# Redesigning a minibinder against glutathione peroxidase

The binder covered a surface made mostly of loops on a glutathione peroxidase from Pancrustacea. One loop displayed leucine, phenylalanine, lysine and tryptophan side chains, and a glycine-rich loop nearby offered backbone groups for hydrogen bonding.

Target sequence: MATDCPNPVNPKEAKSIYEFSAKNIQGELISLDKYKGHVCIIVNVASQCGYAKNHYAELTELYDQYESSKGLKILAFPCNQFGGQEPGDGTEICSFVSKKNIKFDMYEKINVNGNEAHPLWVYLKHKQGGSLGDFIKWNFTKFIIDKNGQPVARDGPSVSPKELIKKLEKYW

Starting binder, 74 residues: QYSEEDKELFAKFMEKVNKALRLKGEERQKFIDEQADKMKDLITDEQEKQFKKVVKEVGPPSEFLEKVLKKRHQ

Computed backbone of the complex, before any changes:
């Protein structure tokens, strides 16, 4: 039984991502305050999406290039809400992660929209809105988080991870 | 700047796009046709332009949007 509330009652009123917790792909509850001082990319992912191959490759390249040199962290949240393109359970997703040798932080599958959206994603959408509403429109929507836990940018799947490099330069 | 009405309507539109992608074959086509019939009269010309723009940005299959447009401009 948890002795603390892991997420804010009112996510939109949170002061940073550091007030949130989420389960990683192994089912362990992770407090996001572990990311203090790091620039982060937070992204919703789906293994069967046409964007998956390129996005995973480029996110891995960014991580390899900037984790050690700049402290970059990447938090990926599987989500099945767009076209049903992440249907697997935690075991299947872990197998995918292992086969791809993903080294950045994989979280458990969550919802990003609707009444069951994870509180972190309610917060992210509130801080960085989108065209025709703040709801997440598709797989591979990426948020950049600065070193103080503030969401500072949001881009949809048509902006590749490598295209984020210029935006990341502002926050190292 | 988008009105709350525009945002809500686009959210409903994208729900239908997502549901269609989960269906296969004839069931998918029947769903798209029926829902496009309902949607054709619910959006304005301005909302149509905005929907086209945002759908382009995300790049999902736009079969539903194409059907809606065809029915609106018959």
């Amino acid at each position: 039984m948890a002795t603390d509330c892991p997420n804010p009652v009112n996510p939109k009123e949170a002061k940073s991502i550091y007030e949130f917790s989420a389960k990683n792909i192994q089912g362990e509850l992770i407090s996001l305050d572990k990311y203090k001082g790091h620039v982060c990319i937070i992204v919703n992912v789906a293994s069967q999406c046409g964007y998956a191959k390129n996005h995973y490759a480029e996110l891995t390249e960014l991580y390899d290039q900037y984790e050690s040199s700049k402290g970059l962290k990447i938090l990926a949240f599987p989500c099945n809400q767009f076209g049903g393109q992440e249907p697997g359970d935690g075991t299947e997703i872990c197998s995918f992660v292992s086969k791809k040798n993903i080294k950045f932080d994989m979280y458990e599958k969550i919802n990003v929209n609707g009444n069951e959206a994870h509180p972190l994603w309610v917060y992210l959408k509130h801080k960085q809105g989108g065209s025709l509403g703040d709801f997440i429109k598709w797989n591979f929507t990426k948020f950049i988080i600065d070193k103080n836990g503030q969401p500072v940018a949001r881009d949809g799947p048509s902006v590749s991870p490598k295209e984020l490099i210029k935006k990341l330069e502002k926050y190292w | 700047q988008y009105s709350e009405e525009d945002k809500e309507l686009f959210a409903k539109f994208m729900e239908k796009v997502n549901k269609a992608l989960r269906l296969k074959g004839e069931e998918r086509q029947k769903f798209i046709d029926e829902q496009a019939d309902k949607m054709k009269d619910l959006i304005t010309d301005e909302q149509e332009k905005q929907f086209k723009k945002v759908v382009k940005e995300v790049g999902p299959p736009s079969e539903f949007l194409e059907k809606v447009l065809k029915k609106r401009h018959q």

All complexes were computed, and the binding outcomes drawn from them are predictions, with nothing measured. Each trial placed two substitutions on the template, the best design so far. Residues belong to the binder unless labelled as the target's.

## Trial 1: N18F and L21I

In helix 1, N18 touched target F82 and hydrogen-bonded to the backbone of target G83, while L21 lay against target G83 and W138. Predicted affinity fell sharply. No reliable pose emerged, possibly because phenylalanine cannot make that bond or isoleucine fitted poorly.

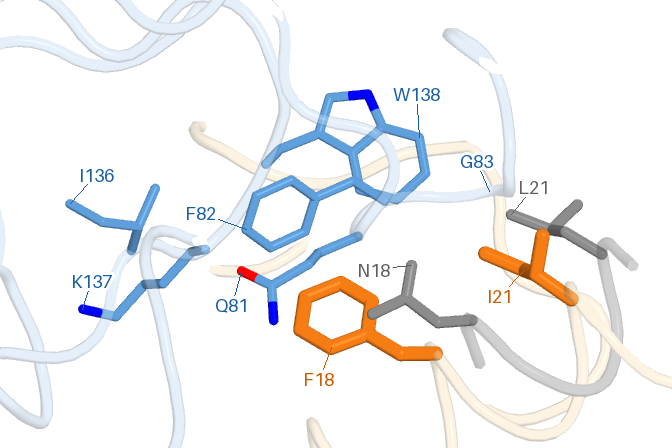
N18F and L21I near target F82, G83 and W138, with old side chains gray, new ones orange and target residues blue. These views use one predicted model apiece and draw its polar contacts as dashes; the text counts only contacts that most of the models share.

## Trial 2: R22Y and V58M

R22, in helix 1, bonded to the backbone of target N80 and touched target G84. V58, in helix 3, met target K137 and W138, and its backbone bonded to target Y51. The pair brought a large fall in predicted affinity. The binder's placement became uncertain, leaving the cause unclear.

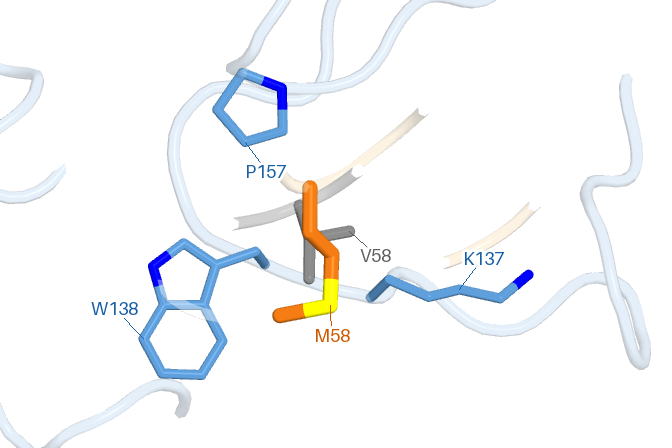
V58M beside target K137, W138 and P157.

## Trial 3: Y2E and A20S

Y2, in the N-terminal loop, rested on target S131 and L132; A20, in helix 1, had no lasting contact. Predicted affinity rose, and this variant became the template. E2 kept both contacts and added a hydrogen bond to the backbone of target L132. That bond was the likelier cause, since S20 stayed off the interface, though neither substitution was tested alone.

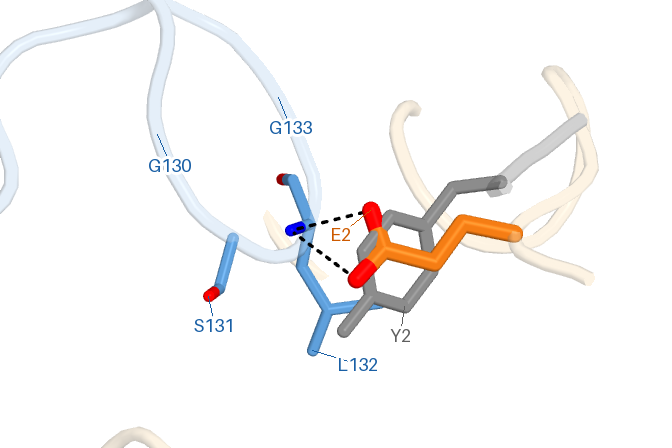
Y2E beside target S131 and L132.

## Trial 4: E2F and N18Q

These substitutions replaced the side chains bonded to the backbone at target L132 and G83. Predicted affinity dropped steeply. F2 still touched target S131 and L132, and Q18 target F82, but both bonds vanished and Q50 left target L132. Phenylalanine has no polar group, and glutamine may have been too long.

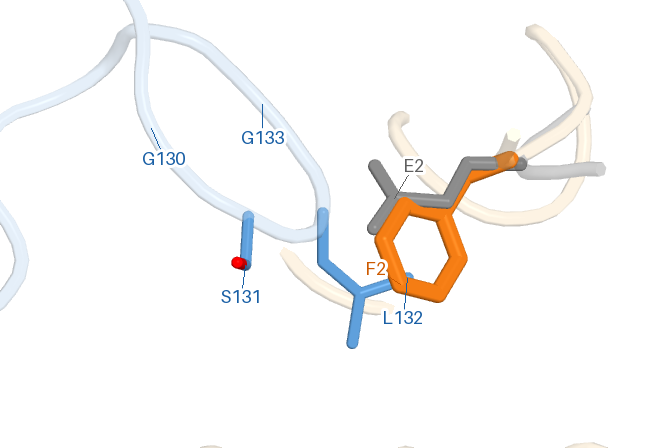
E2F beside target S131 and L132.

## Trial 5: F10L and Q50M

F10, in helix 1, contacted target L132, F135 and K137, and Q50, in helix 3, touched target L132. A large fall in predicted affinity followed. M50 kept its contact, but L10 no longer reached target K137, and E2's bond and F51's contact with target L132 disappeared. The smaller leucine may have loosened the surrounding packing.

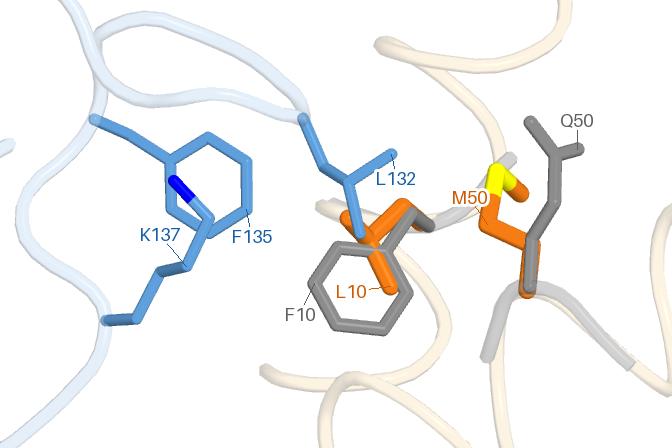
F10L and Q50M near target L132, F135 and K137.

## Trial 6: F10Y and N18V

F10's ring sat among target L132, F135 and K137, while N18 bonded to target G83. Predicted affinity fell far below the template's. Y10 kept its neighbours and gained a bond to the backbone of target K137, but V18 touched only target W138, and K7 traded target L132 and G133 for F135. Losing N18's bond may have outweighed the new one.

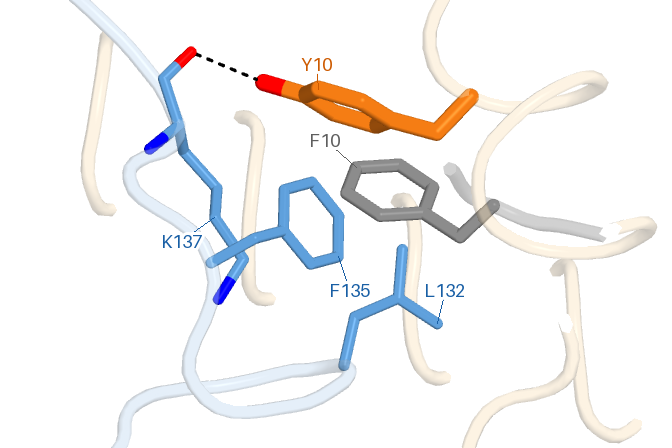
F10Y among target L132, F135 and K137.

## Trial 7: E2I and A11V

E2 bonded to target L132, and A11, in helix 1, lay against target F135. With both replaced, predicted affinity plunged. No dependable complex was found; isoleucine's inability to make E2's bond was one possible cause.

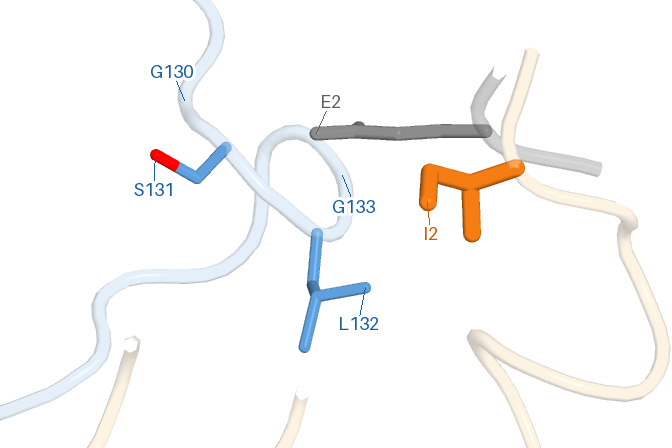
E2I near target S131 and L132.

## Trial 8: E2K and N18R

Long, positive side chains replaced the hydrogen-bonding partners of target L132 and G83. The fall in predicted affinity was large. The pose was unresolved, but lysine cannot accept a hydrogen bond as glutamate does, and arginine may have overshot asparagine's site.

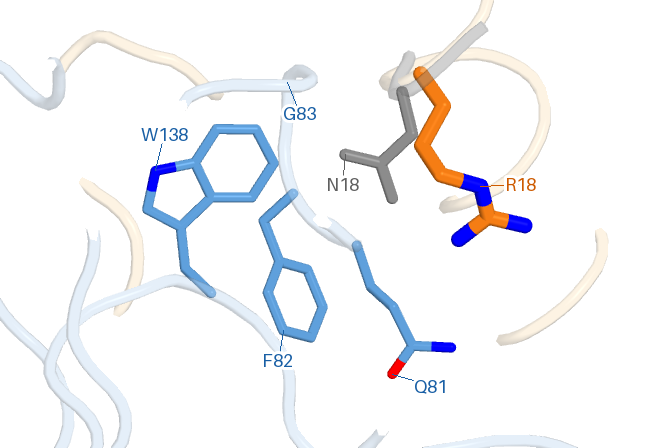
N18R near target Q81, F82 and G83.

## Trial 9: E2K and V54I

E2 touched target S131 and L132, and V54, in helix 3, also met target L132. Predicted affinity again fell sharply. I54 reached both target residues, whereas K2 held no stable contact, suggesting that extra packing could not replace the N-terminal attachment.

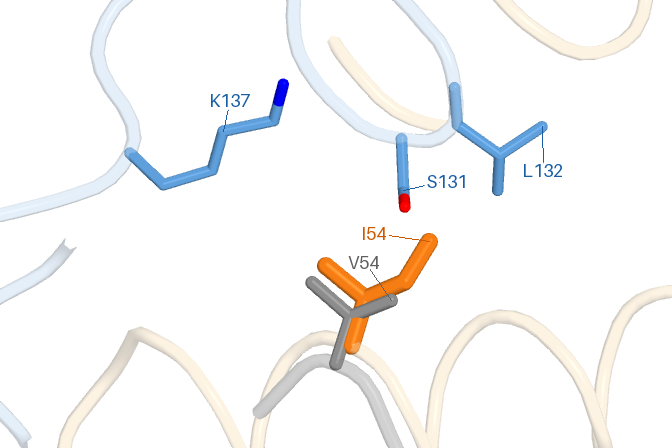
V54I beside target S131, L132 and K137.

## Trial 10: F10K and A11V

F10 and A11 both lay against target F135, with F10 also reaching target L132 and K137. Predicted affinity suffered a large drop. No trustworthy pose resulted. A positive charge in place of a ring, among hydrophobic groups and beside a lysine, was a plausible liability.

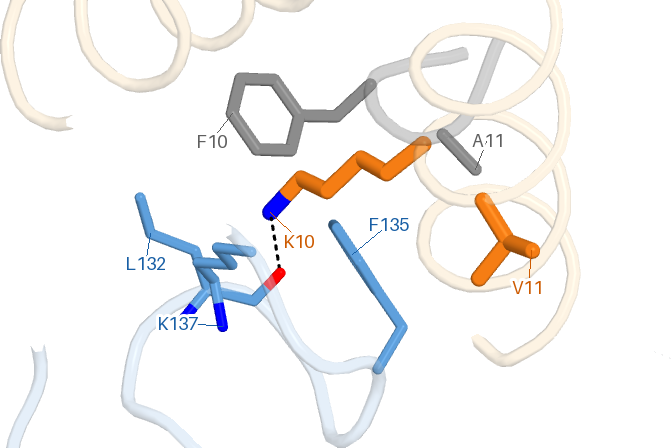
F10K and A11V near target L132, F135 and K137.

## Trial 11: E2L and V54I

E2 and V54 shared target L132, E2 bonding to its backbone. Their replacement sent predicted affinity far lower. The binder could not be placed with confidence, though leucine would necessarily have forfeited the side-chain bond.

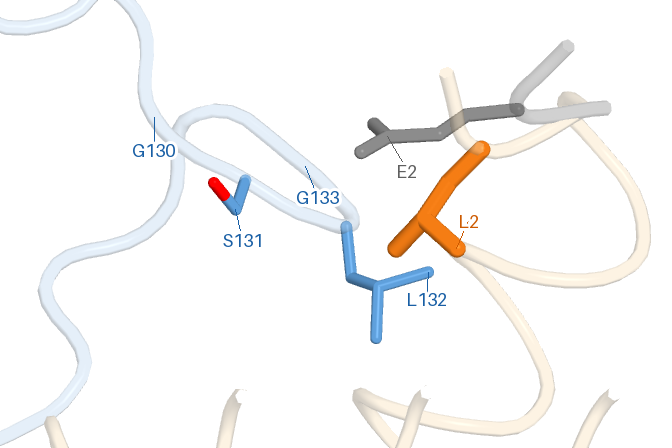
E2L near target S131 and L132, with the variant laid onto the earlier design's pose.

## Trial 12: F10W and M14L

F10 met target L132, F135 and K137; M14, a helical turn along, touched target F135 and W138. Predicted affinity fell. The binder shifted: W10 lost target L132, L14 exchanged target F135 for F82, and E2 abandoned its bond and approached the like-charged target D134. The bulkier ring may have forced this move.

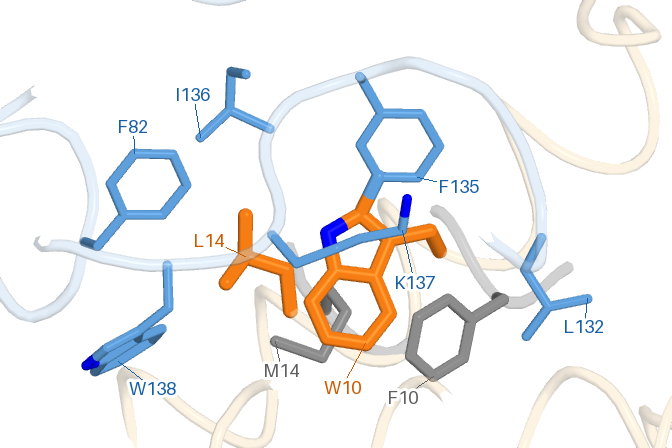
F10W and M14L among target F82, L132, F135, K137 and W138.

## Trial 13: E2N and R22K

E2 and R22 bonded to the backbone of target L132 and N80, respectively. Predicted affinity declined. N2 made no lasting contact, K22 merely touched target G83, and M14 and L21 left target W138 and G83, respectively. Similar polarity apparently did not replace the original reach and bonding geometry.

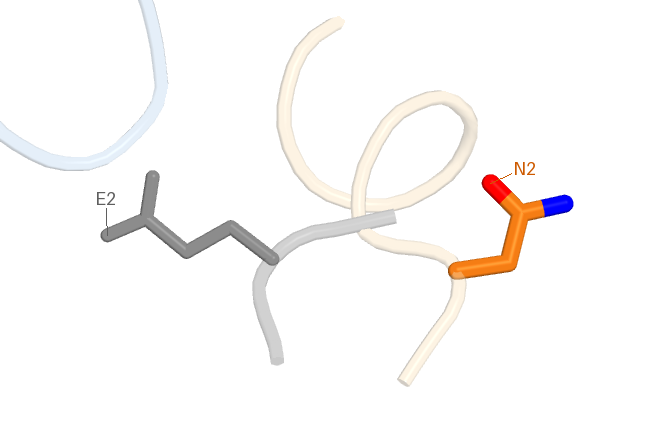
E2N, with the old binder laid onto the new pose and no target residue close enough to draw.

## Trial 14: K7E and M14V

K7, in helix 1, lay along target L132 and G133, and M14 spanned target F135 and W138. There was a steep fall in predicted affinity. E7 kept its contacts and V14 lost target F135, while N18 and P61 gained contacts. These changes did not explain so large a fall, although valine's shorter reach may have contributed.

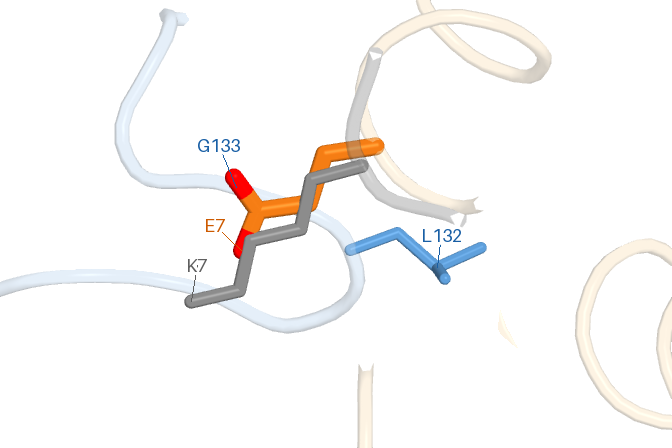
K7E beside target L132 and G133.

## Trial 15: F10Y and V54M

F10 and V54 met target L132 from different helices. Enlarging both lowered predicted affinity greatly. No convincing pose remained, so crowding could only be suspected.

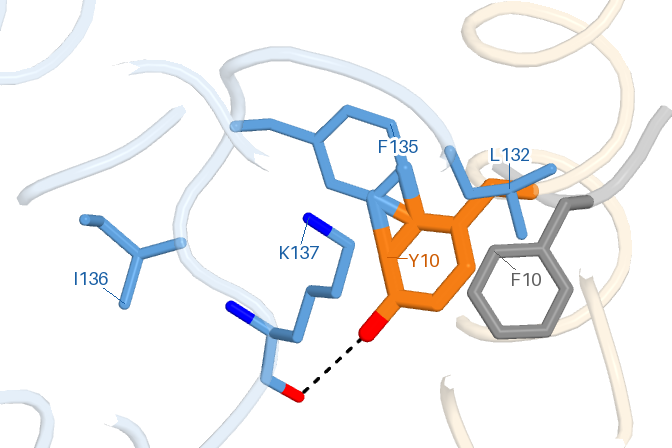
F10Y near target L132, F135 and K137.

## Trial 16: L21M and Q50M

L21 touched target G83 and W138, and Q50 touched target L132. Predicted affinity rose, making this the new template. M21 contacted only target W138 and M50 stayed on target L132; R22 gained target G83, while M14 lost target W138. Flexible, nonpolar methionines may have suited these hydrophobic partners, though neither could be credited alone. Q50M's presence here also pointed to F10L as the likelier problem in trial 5.

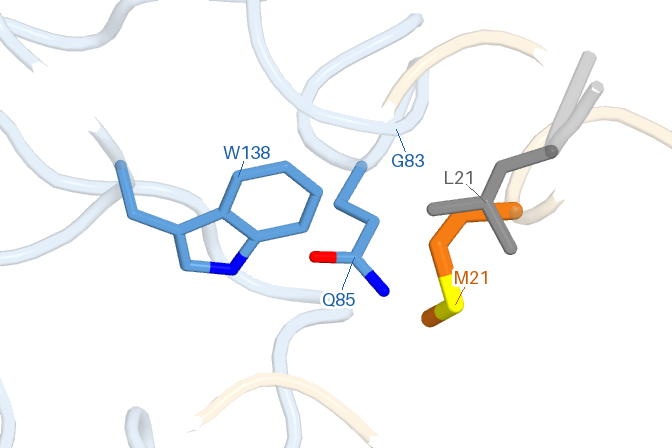
L21M beside target G83, Q85 and W138.

## Trial 17: A11K and V58E

A11 lay against target F135, and V58 now touched only target K137. Predicted affinity rose with the two charged replacements, and both were kept. E58 formed salt bridges with target K137 and R154 and a hydrogen bond to the backbone of target S131, while M14 and P61 picked up target W138. K11 only grazed target F135, so charge pairing at position 58 was the more probable cause.

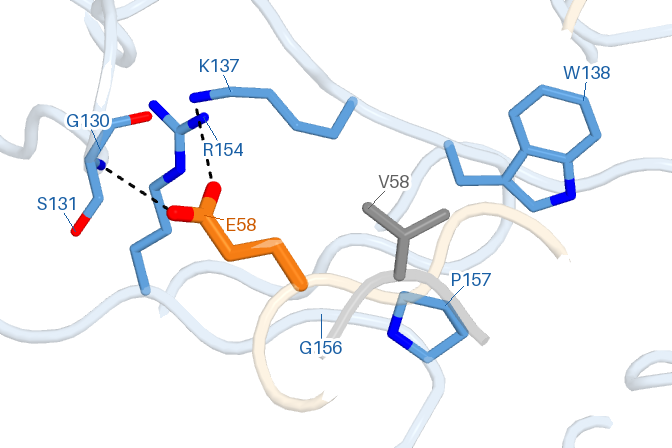
V58E among target S131, K137 and R154.

## The final design

The best design came from trial 17 and carried Y2E, A11K, A20S, L21M, Q50M and V58E. Its predicted affinity was far above the starting binder's, and its interface was modelled with confidence.

Final sequence: QESEEDKELFKKFMEKVNKSMRLKGEERQKFIDEQADKMKDLITDEQEKMFKKVVKEEGPPSEFLEKVLKKRHQ

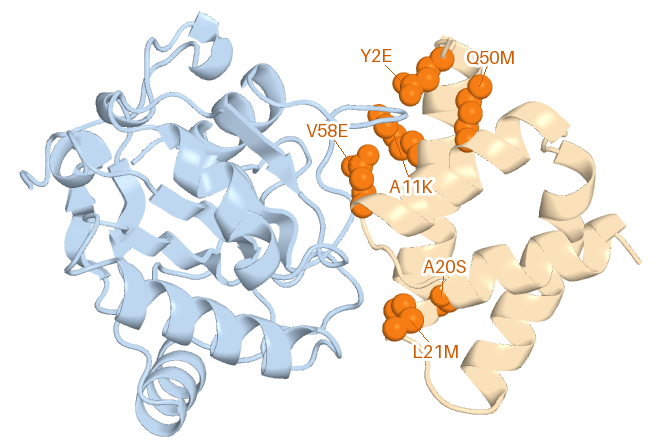
The final complex, with the target pale blue, the binder pale orange and side chains that differ from the start as orange spheres.

## What this target wants from a binder

The predictions favored nonpolar packing around the target's exposed loop. F10, M50, F51 and V54 surrounded target L132, F10 and M14 covered target F135, and M14, V17, M21, P60 and P61 met target W138. Phenylalanine appeared best sized for position 10, with methionine suiting 14, 21 and 50 and valine suiting 54.

Around that packing, they favored polar side chains that reached the target's backbone: glutamate at 2 for target L132, asparagine at 18 for target Q81 and G83, and arginine at 22 for target N80. Position 58 appeared to want an acid to pair with target K137 and R154.

The predictions argued against replacing E2, N18 or R22, even with similar residues, and against changing F10, enlarging V54 or shortening M14. Because substitutions always came in pairs, these preferences remain inferences, firmest at positions 2, 10 and 18, where several alternatives were tried.